Researcher: The binder, an antibody Fv, covers a mostly helical surface of a DUF2383 domain-containing protein, where glutamates lie among alanines, aromatic rings and arginines.

The target sequence is: MTYTNAEAREQLLEDLASATDQIAQSLACLAEAYEQLDEHTADQLEQSLFAPVQHAYGRARRAYTEFASRYGLPARSFESPSPGPESQDARALIERAGDAAGEADQAIGDLQDSMLPVEVGDPELRAGLSEVRALISEVPARARSLIRTVGR

The starting Fv is: VH: EVQLVQSGAEVKKPGESLKISCKGSGYTFTSFYIGWVRQMPGKGLEWMGYIFPRALNTRYSEKFKVQVTISADKSISTAYLQWSSLKASDTAMYYCARSHSKRFRSFDFDVWGQGTLVTVSS VL: DIVMTQTPLSLSVTPGQPASISCRSSQSVLRGDDTNLLHWYLQKPGQSPQLLIYEASKRFSGVPDRFSGSGSGTDFTLKISRVEAEDVGVYYCMQTLQKPFTFGQGTKVEIK

In silico complex, binder last:
Amino acid sequence: MTYTNAEAREQLLEDLASATDQIAQSLACLAEAYEQLDEHTADQLEQSLFAPVQHAYGRARRAYTEFASRYGLPARSFESPSPGPESQDARALIERAGDAAGEADQAIGDLQDSMLPVEVGDPELRAGLSEVRALISEVPARARSLIRTVGR
Amino acid sequence: EVQLVQSGAEVKKPGESLKISCKGSGYTFTSFYIGWVRQMPGKGLEWMGYIFPRALNTRYSEKFKVQVTISADKSISTAYLQWSSLKASDTAMYYCARSHSKRFRSFDFDVWGQGTLVTVSS
Amino acid sequence: DIVMTQTPLSLSVTPGQPASISCRSSQSVLRGDDTNLLHWYLQKPGQSPQLLIYEASKRFSGVPDRFSGSGSGTDFTLKISRVEAEDVGVYYCMQTLQKPFTFGQGTKVEIK
């Protein structure tokens, strides 16, 4: 019993925000990679990677903002990160995007395992966490698959 | 101060080549898409294509894909729109505009150049 | 191609009165992240277009709060709560969900 409910909800929000930053990192890398690819491969990247990660980013931000509002907690905005060093090629960017999505998926899984979403969360938050994970769980595998196509 | 400054008006004959420019200042040029928009006399706006200067790759509207070339020189923060052989139907006002890459391909073009009037007549 | 249809094409407004412009797309412009990729521009006489509203409802920096955007999917509205003399010009909606990005045909707003 080291936390009050308010402190536990703030920790929940911090954990969700950190995972959401990783989703934003994945998007930044994918947007950069898109512009380095031919139209056909860029369309594949958009359909299999960018679209689901973009959807997950919107859903994660909504879950964060709505939870903070429901409990009167302070909320922050989310900033677009740098995709990393300027000279990265498309393969490196896609790999980093997959890694960032995987880190977000793991972080949300750790949050779910912590029991905070049950103890001090609510059904709307828990649904949001599950929906985000459903959208990004396959992204690391799809990134590896696409990299093999770019690498030929 | 953020600005896109375009090259001056052009009067050309059919068959001539032309390259018009759009120079960005007051911001990090490589962080923004540069789009090109045509406005024919008395008509509305038509998107032609964009370039992302960090990658130098371009995307075109199919209508314009074989008619123009979009390029950039990021060392001088300048984007270009180019014709190899102008037609009278190319007579129009041409705008460049930027959209921040951080908006994850929203393409909400926020700052526009002043326009370059191109007149092609025999 | 996504066709953007604006109504009315011309609007004459008494200063201080509200104005409303409709934009309808032939397909939904709602992206999977619940963002509507629909933007509103004003082209004042003799000037470049300027961004007013992005992503259907977000007011661009420096745009007066008398401008508001609403709608989702295929139906969008730009409202001016009190038209001022400086609001004269042609208003365009634009979708950026898919290439080619397309504009509406424009709505000319005049003061009577």

Modeller: All structures and binding outcomes here are computed, with no binder made or assayed. Binder residues are marked VH or VL and numbered sequentially along each chain.

Researcher: VH Arg59, in CDR-H2, hydrogen-bonds to the backbone of target Tyr34 and Leu37, rests against Tyr34 and forms a salt bridge with Glu35. What does Arg59 to Tyr do?

Modeller: The mutant is far inferior by the score, so the start remains the baseline. No reliable bound arrangement emerges, but a neutral ring probably cannot reproduce arginine's polar contacts.

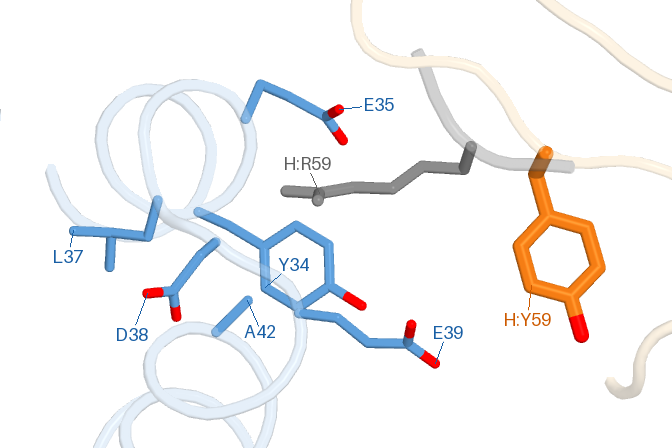
VH Arg59 (gray) to Tyr (orange), with target residues including Tyr34, Glu35 and Leu37 in blue. These views use one predicted model apiece and draw its polar contacts as dashes; the discussion ignores those that don't recur across predictions.

Researcher: VH Phe52 in CDR-H2 touches target Glu35, and VL Asp34 in CDR-L1 pairs with target Arg62. What about Phe52 to Tyr with Asp34 to Gly?

Modeller: Predicted binding is about unchanged, and neither is kept. The tyrosine adds a hydrogen bond and packing with target Glu32, while glycine gives up the salt bridge. The effects may cancel.

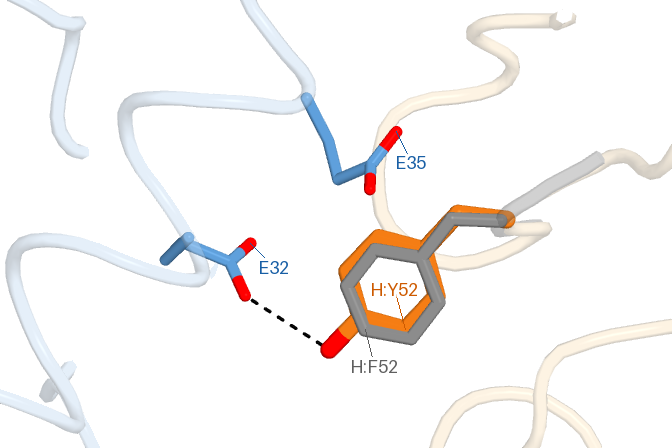
VH Phe52 to Tyr, beside target Glu32 and Glu35.

Researcher: And VH Phe52 to Tyr with VH Phe107 to Tyr, at a CDR-H3 position lacking stable target contact?

Modeller: This pair is predicted to improve binding and becomes the baseline. VH Tyr52 hydrogen-bonds to target Glu32, and VH Tyr107 to Glu35. VH Arg105 gains contact with target Ala31 and a salt bridge to Glu46, while VH Arg59 loses its Tyr34 packing and Glu35 bridge. Hydroxyl donors plausibly suit these carboxylates, though neither substitution can be credited alone.

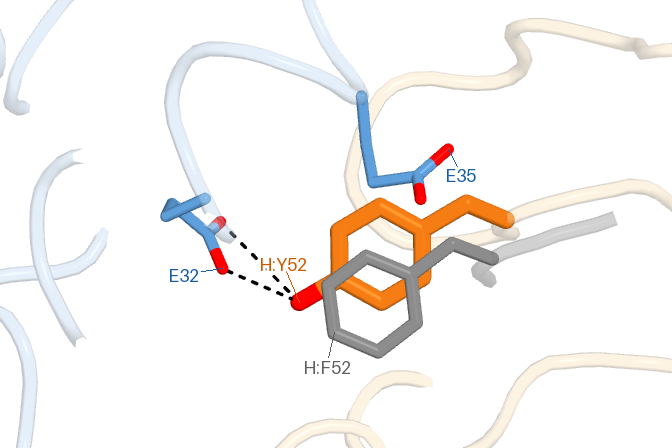
VH Phe52 to Tyr, with target Glu32 and Glu35.

Researcher: VH Arg105, in CDR-H3, now lies against target Ala31, Tyr34 and Phe50, hydrogen-bonds to Tyr34 and pairs with Glu46. How does Arg105 to Tyr fare?

Modeller: It is inferior by the score and is dropped. Only the Ala31 contact survives, suggesting that tyrosine lacks the necessary reach and charge.

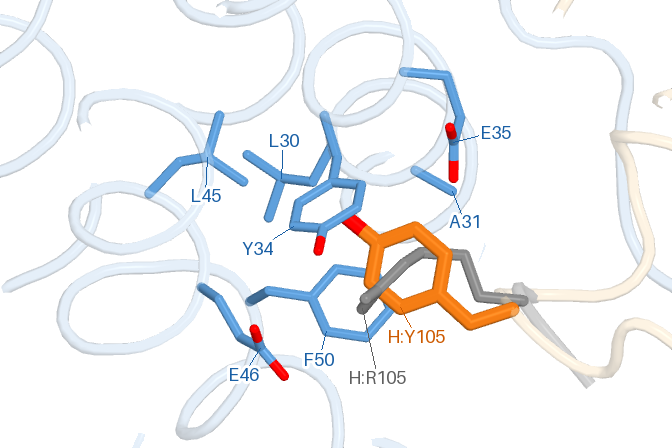
VH Arg105 to Tyr, near target Ala31, Tyr34, Glu46 and Phe50.

Researcher: VL Gly32, in CDR-L1, only grazes target Gln54 and His55. What about Gly32 to Leu?

Modeller: That mutant is superior by the score and becomes the baseline. Leucine settles against target Ala51 and His55, probably covering helix surface that glycine leaves exposed. Elsewhere, VH Phe104 reaches target Ala24, and VH Arg54 loses packing with target Glu32.

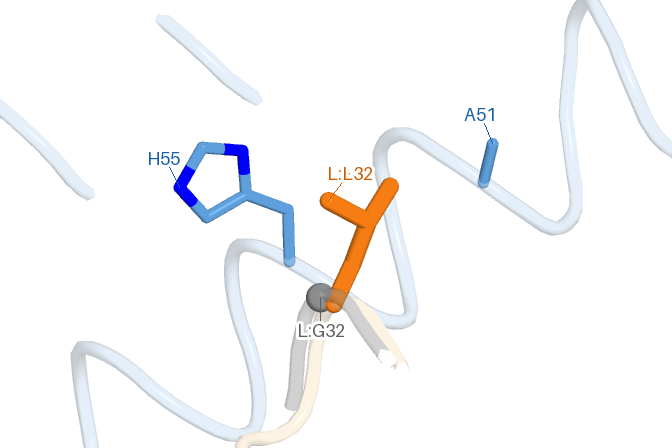
VL Gly32 to Leu, beside target Ala51 and His55.

Researcher: VH Arg59 still holds the target backbone, and VL Asp34 pairs with target Arg62. What happens with Arg59 to Trp plus Asp34 to Asn?

Modeller: Together they are predicted to impair binding greatly, so the baseline stands. There is no dependable model of the contacts. Both remove a charge and tryptophan adds bulk, so either could be responsible.

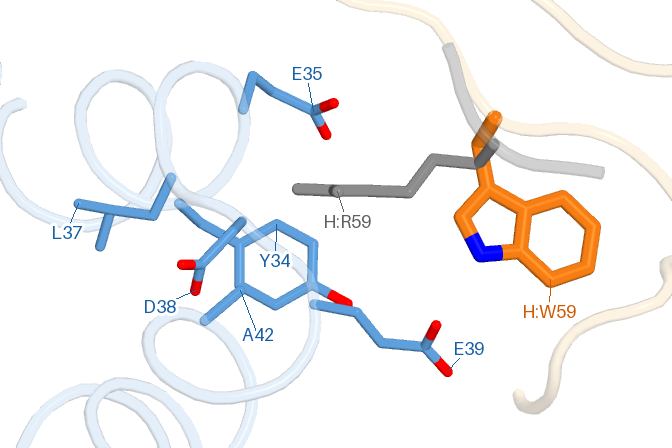
VH Arg59 to Trp, near target Tyr34, Leu37 and Glu39.

Researcher: With VL Leu32 present, VH Arg105 still meets target Ala31, Tyr34, Glu46 and Phe50. What does Arg105 to Tyr do here?

Modeller: It is again inferior by the score and set aside. Tyrosine retains only Ala31, and a new contact between VL Leu32 and target Gln54 apparently cannot compensate.

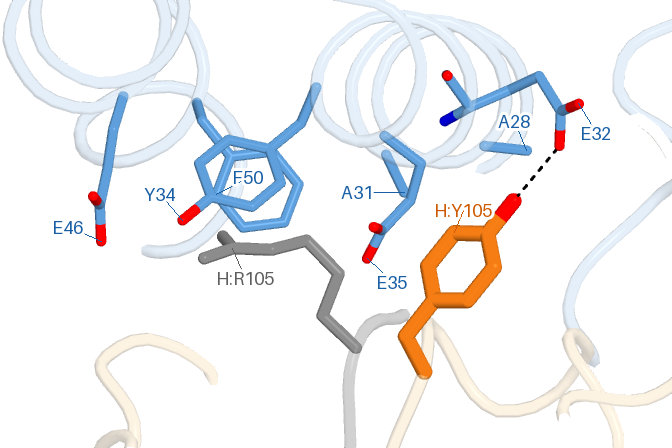
VH Arg105 to Tyr, among target Ala31, Tyr34, Glu46 and Phe50.

Researcher: VH Tyr33, in CDR-H1, touches target Glu35 and hydrogen-bonds to it. What about Tyr33 to Phe?

Modeller: The mutant is about level by the score, and the baseline stays. The ring still touches Glu35, and VH Asn57 gains a hydrogen bond to the backbone of target Gln36. This hydroxyl seems dispensable.

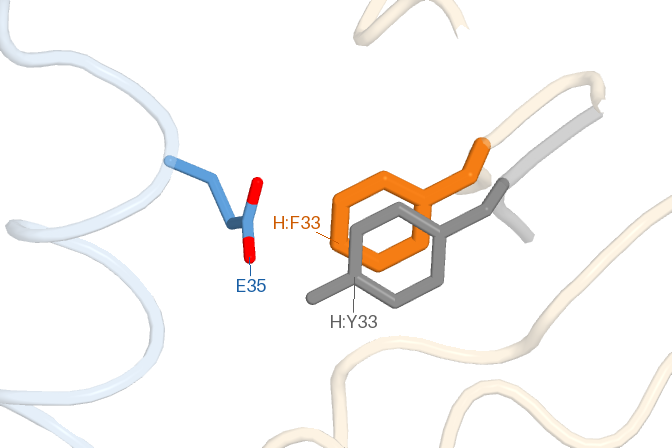
VH Tyr33 to Phe, beside target Glu35.

Researcher: VH Arg105 to Gly removes the side chain spanning target Ala31, Tyr34, Glu46 and Phe50. What follows?

Modeller: It is predicted to impair binding severely and is discarded. Glycine makes no lasting contact, so the likely cost is losing packing and polar bonds together.

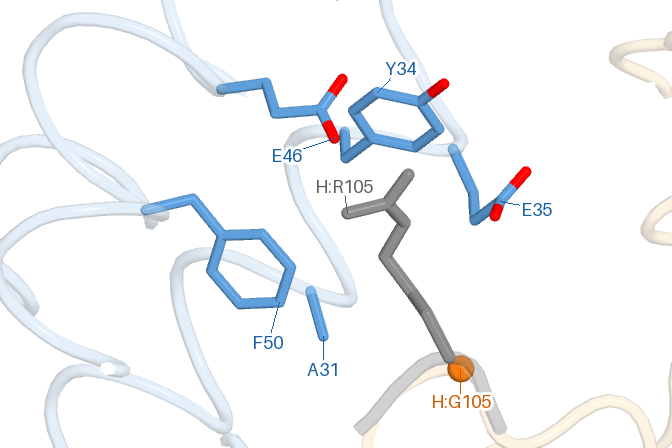
VH Arg105 to Gly, with target Ala31, Tyr34, Glu46 and Phe50.

Researcher: VL Arg31, in CDR-L1, leans on target Gln54. How does Arg31 to Leu compare?

Modeller: By the score it is far inferior, so arginine stays. Leucine hardly reaches Gln54, VH Phe104 loses target Ala24, and VL Leu32 loses target Ala51. The shorter, branched side chain may alter how the Fv sits.

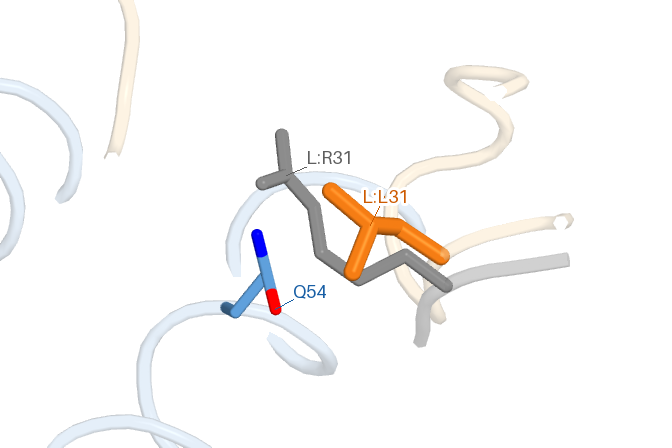
VL Arg31 to Leu, beside target Gln54.

Researcher: VH Thr30, in CDR-H1, hydrogen-bonds to Glu86 in a target loop. And Thr30 to Ser?

Modeller: Predicted binding is much the same, and threonine is retained. Serine only brushes Glu86, suggesting that this bond contributes little.

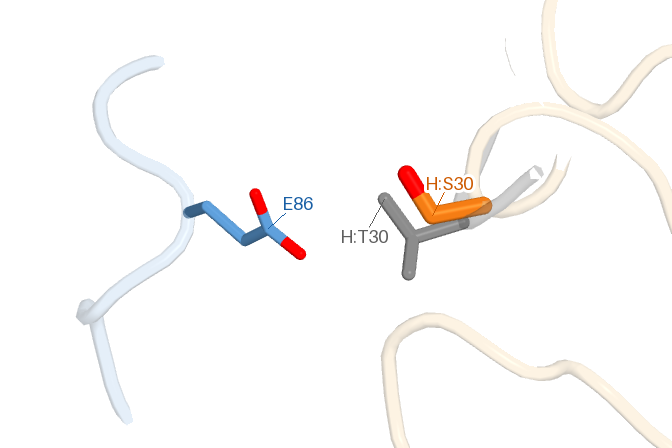
VH Thr30 to Ser, beside target Glu86.

Researcher: VH Tyr52 contacts target Glu32 and Glu35, hydrogen-bonding to the former. What does Tyr52 to Met do?

Modeller: It is predicted to impair binding and is not kept. Methionine preserves the Glu35 contact but loses Glu32, plausibly because it has neither ring nor hydroxyl.

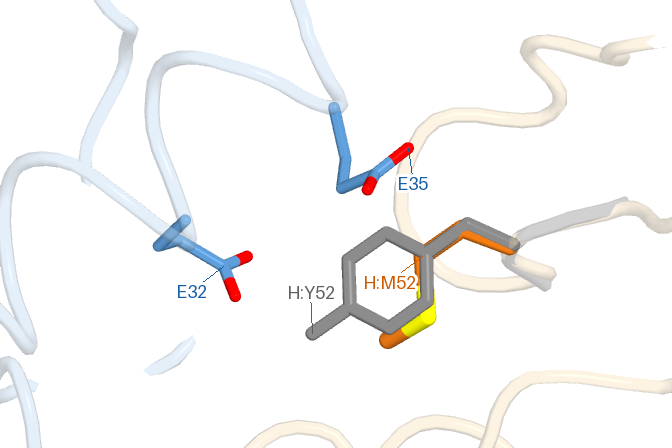
VH Tyr52 to Met, with target Glu32 and Glu35.

Researcher: VH Tyr50, in CDR-H2, sits against target Glu35 and hydrogen-bonds to it. What about Tyr50 to Val?

Modeller: This mutant is far inferior by the score, leaving the baseline in place. Valine has no stable target contact and is probably too short to reach. The hydrogen bond from VL Lys99 to target Tyr34 also disappears.

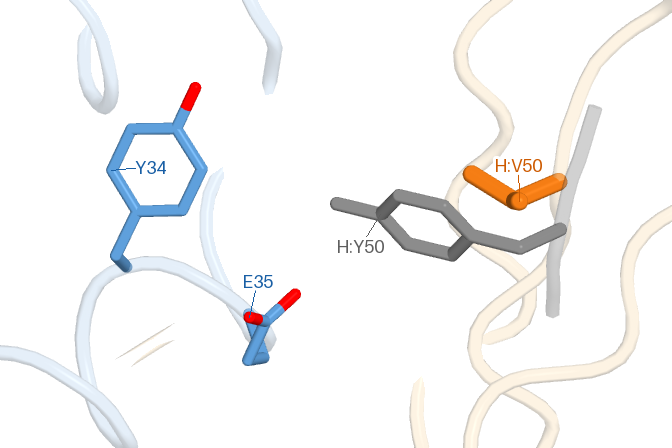
VH Tyr50 to Val, near target Tyr34 and Glu35.

Researcher: VH Arg59 bonds to the backbone of target Tyr34 and Leu37, while VL Leu32 covers target Ala51 and His55. How does Arg59 to Thr with Leu32 to Ile fare?

Modeller: The pair is predicted to impair binding greatly, and neither is adopted. Threonine has no consistent contact, and isoleucine meets target Gln54 and His55. VH Tyr50 lets go of target Glu35, and VH Asn57 shifts its bond from that residue's backbone to its side chain. Disruption of CDR-H2 is a plausible cause, but the substitutions' effects cannot be separated.

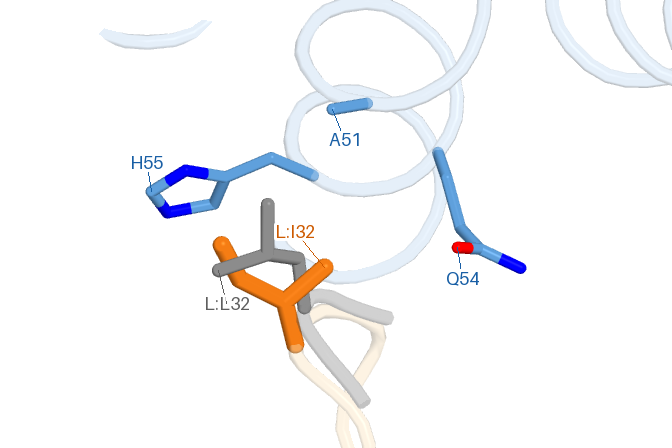
VL Leu32 to Ile, near target Ala51, Gln54 and His55.

Researcher: What about VL Asp34 to Ile alone, at the salt bridge with target Arg62?

Modeller: It is far inferior by the score, so aspartate remains. Isoleucine lies against target Gln54 and His55, VL Arg31 trades Gln54 for target Phe50, and VH contacts with target Ala24 and Leu37 are lost. Since glycine is tolerated here alongside VH Phe52 to Tyr, hydrophobic bulk may matter as well as the missing charge.

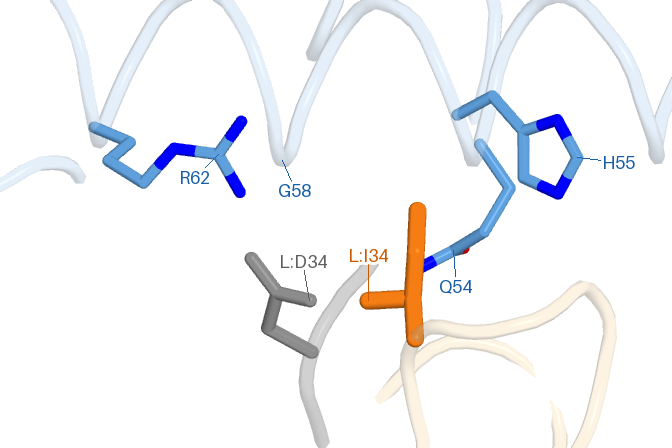
VL Asp34 to Ile, with target Gln54, His55 and Arg62.

Researcher: VH Tyr33 has its ring and hydroxyl on target Glu35. What does Tyr33 to Ser do?

Modeller: It is predicted to improve binding and becomes the baseline. Serine scarcely meets Glu35, but VH Tyr107 now packs there. VH Asn57 gains a bond to the backbone of target Gln36, and VH Arg59 touches target Glu39. Since phenylalanine makes little difference, removing the ring may give neighbours room to settle.

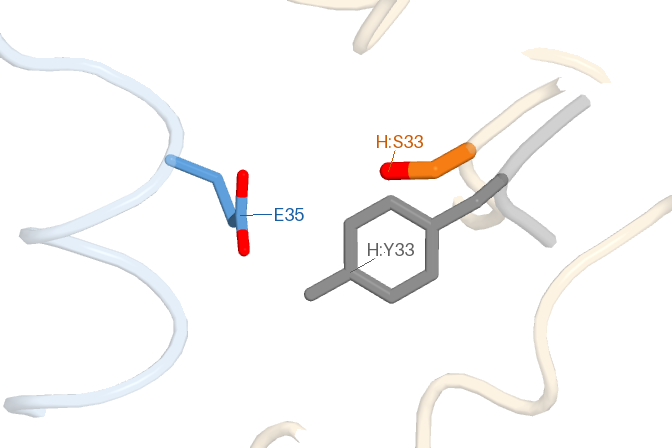
VH Tyr33 to Ser, beside target Glu35.

Researcher: And VH Arg59 to Met, with the arginine now contacting target Glu39 and the backbone of Tyr34 and Leu37?

Modeller: The mutant is inferior by the score and is not carried forward. Methionine merely skims Tyr34 and Glu39, while VL Leu32 loses target Gln54 and VL Asp33 loses a salt bridge to target Arg61. Length without hydrogen-bond donors appears insufficient.

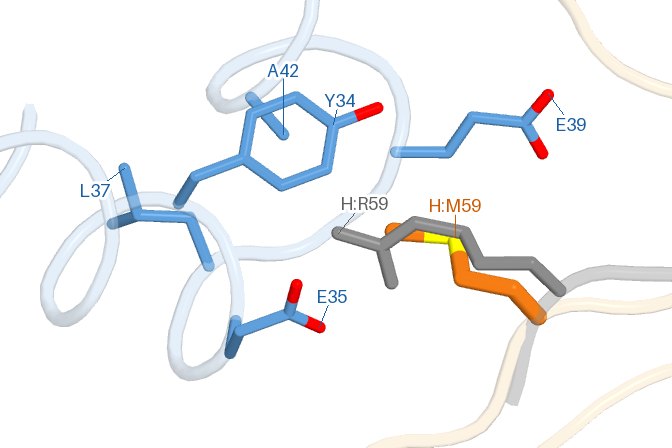
VH Arg59 to Met, near target Tyr34, Leu37 and Glu39.

Researcher: Which design is best overall?

Modeller: The one combining VH Tyr33 to Ser, VH Phe52 to Tyr, VH Phe107 to Tyr and VL Gly32 to Leu. It is far superior to the start by the score, with a confidently predicted interface.

Its sequence is: VH: EVQLVQSGAEVKKPGESLKISCKGSGYTFTSFSIGWVRQMPGKGLEWMGYIYPRALNTRYSEKFKVQVTISADKSISTAYLQWSSLKASDTAMYYCARSHSKRFRSYDFDVWGQGTLVTVSS VL: DIVMTQTPLSLSVTPGQPASISCRSSQSVLRLDDTNLLHWYLQKPGQSPQLLIYEASKRFSGVPDRFSGSGSGTDFTLKISRVEAEDVGVYYCMQTLQKPFTFGQGTKVEIK

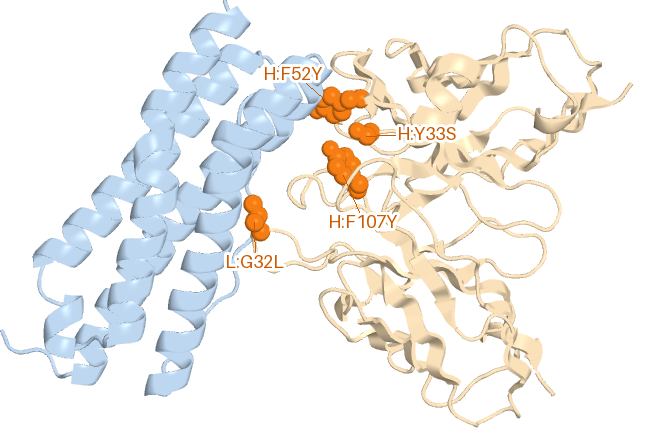
The final complex, with the target pale blue, the binder pale orange and substituted side chains as orange spheres.

Researcher: What does this target want from a binder?

Modeller: The predictions favor hydrogen-bonding tyrosines at VH 50, 52 and 107 around target Glu32 and Glu35, with a small serine at VH 33. They favor arginine at VH 59 for the target backbone and at VH 105 for target Tyr34 and Glu46. VH Phe104 covers a largely nonpolar patch around target Leu27 and Tyr57, although no mutant probes it.

In VL, they favor Arg31 against target Gln54, hydrophobic Leu32 over Ala51 and His55, and acidic Asp34 facing Arg62. They argue against replacing those binder arginines, shortening VH Tyr50 to valine, putting methionine at VH 52, or placing a branched hydrophobic side chain at VL 34.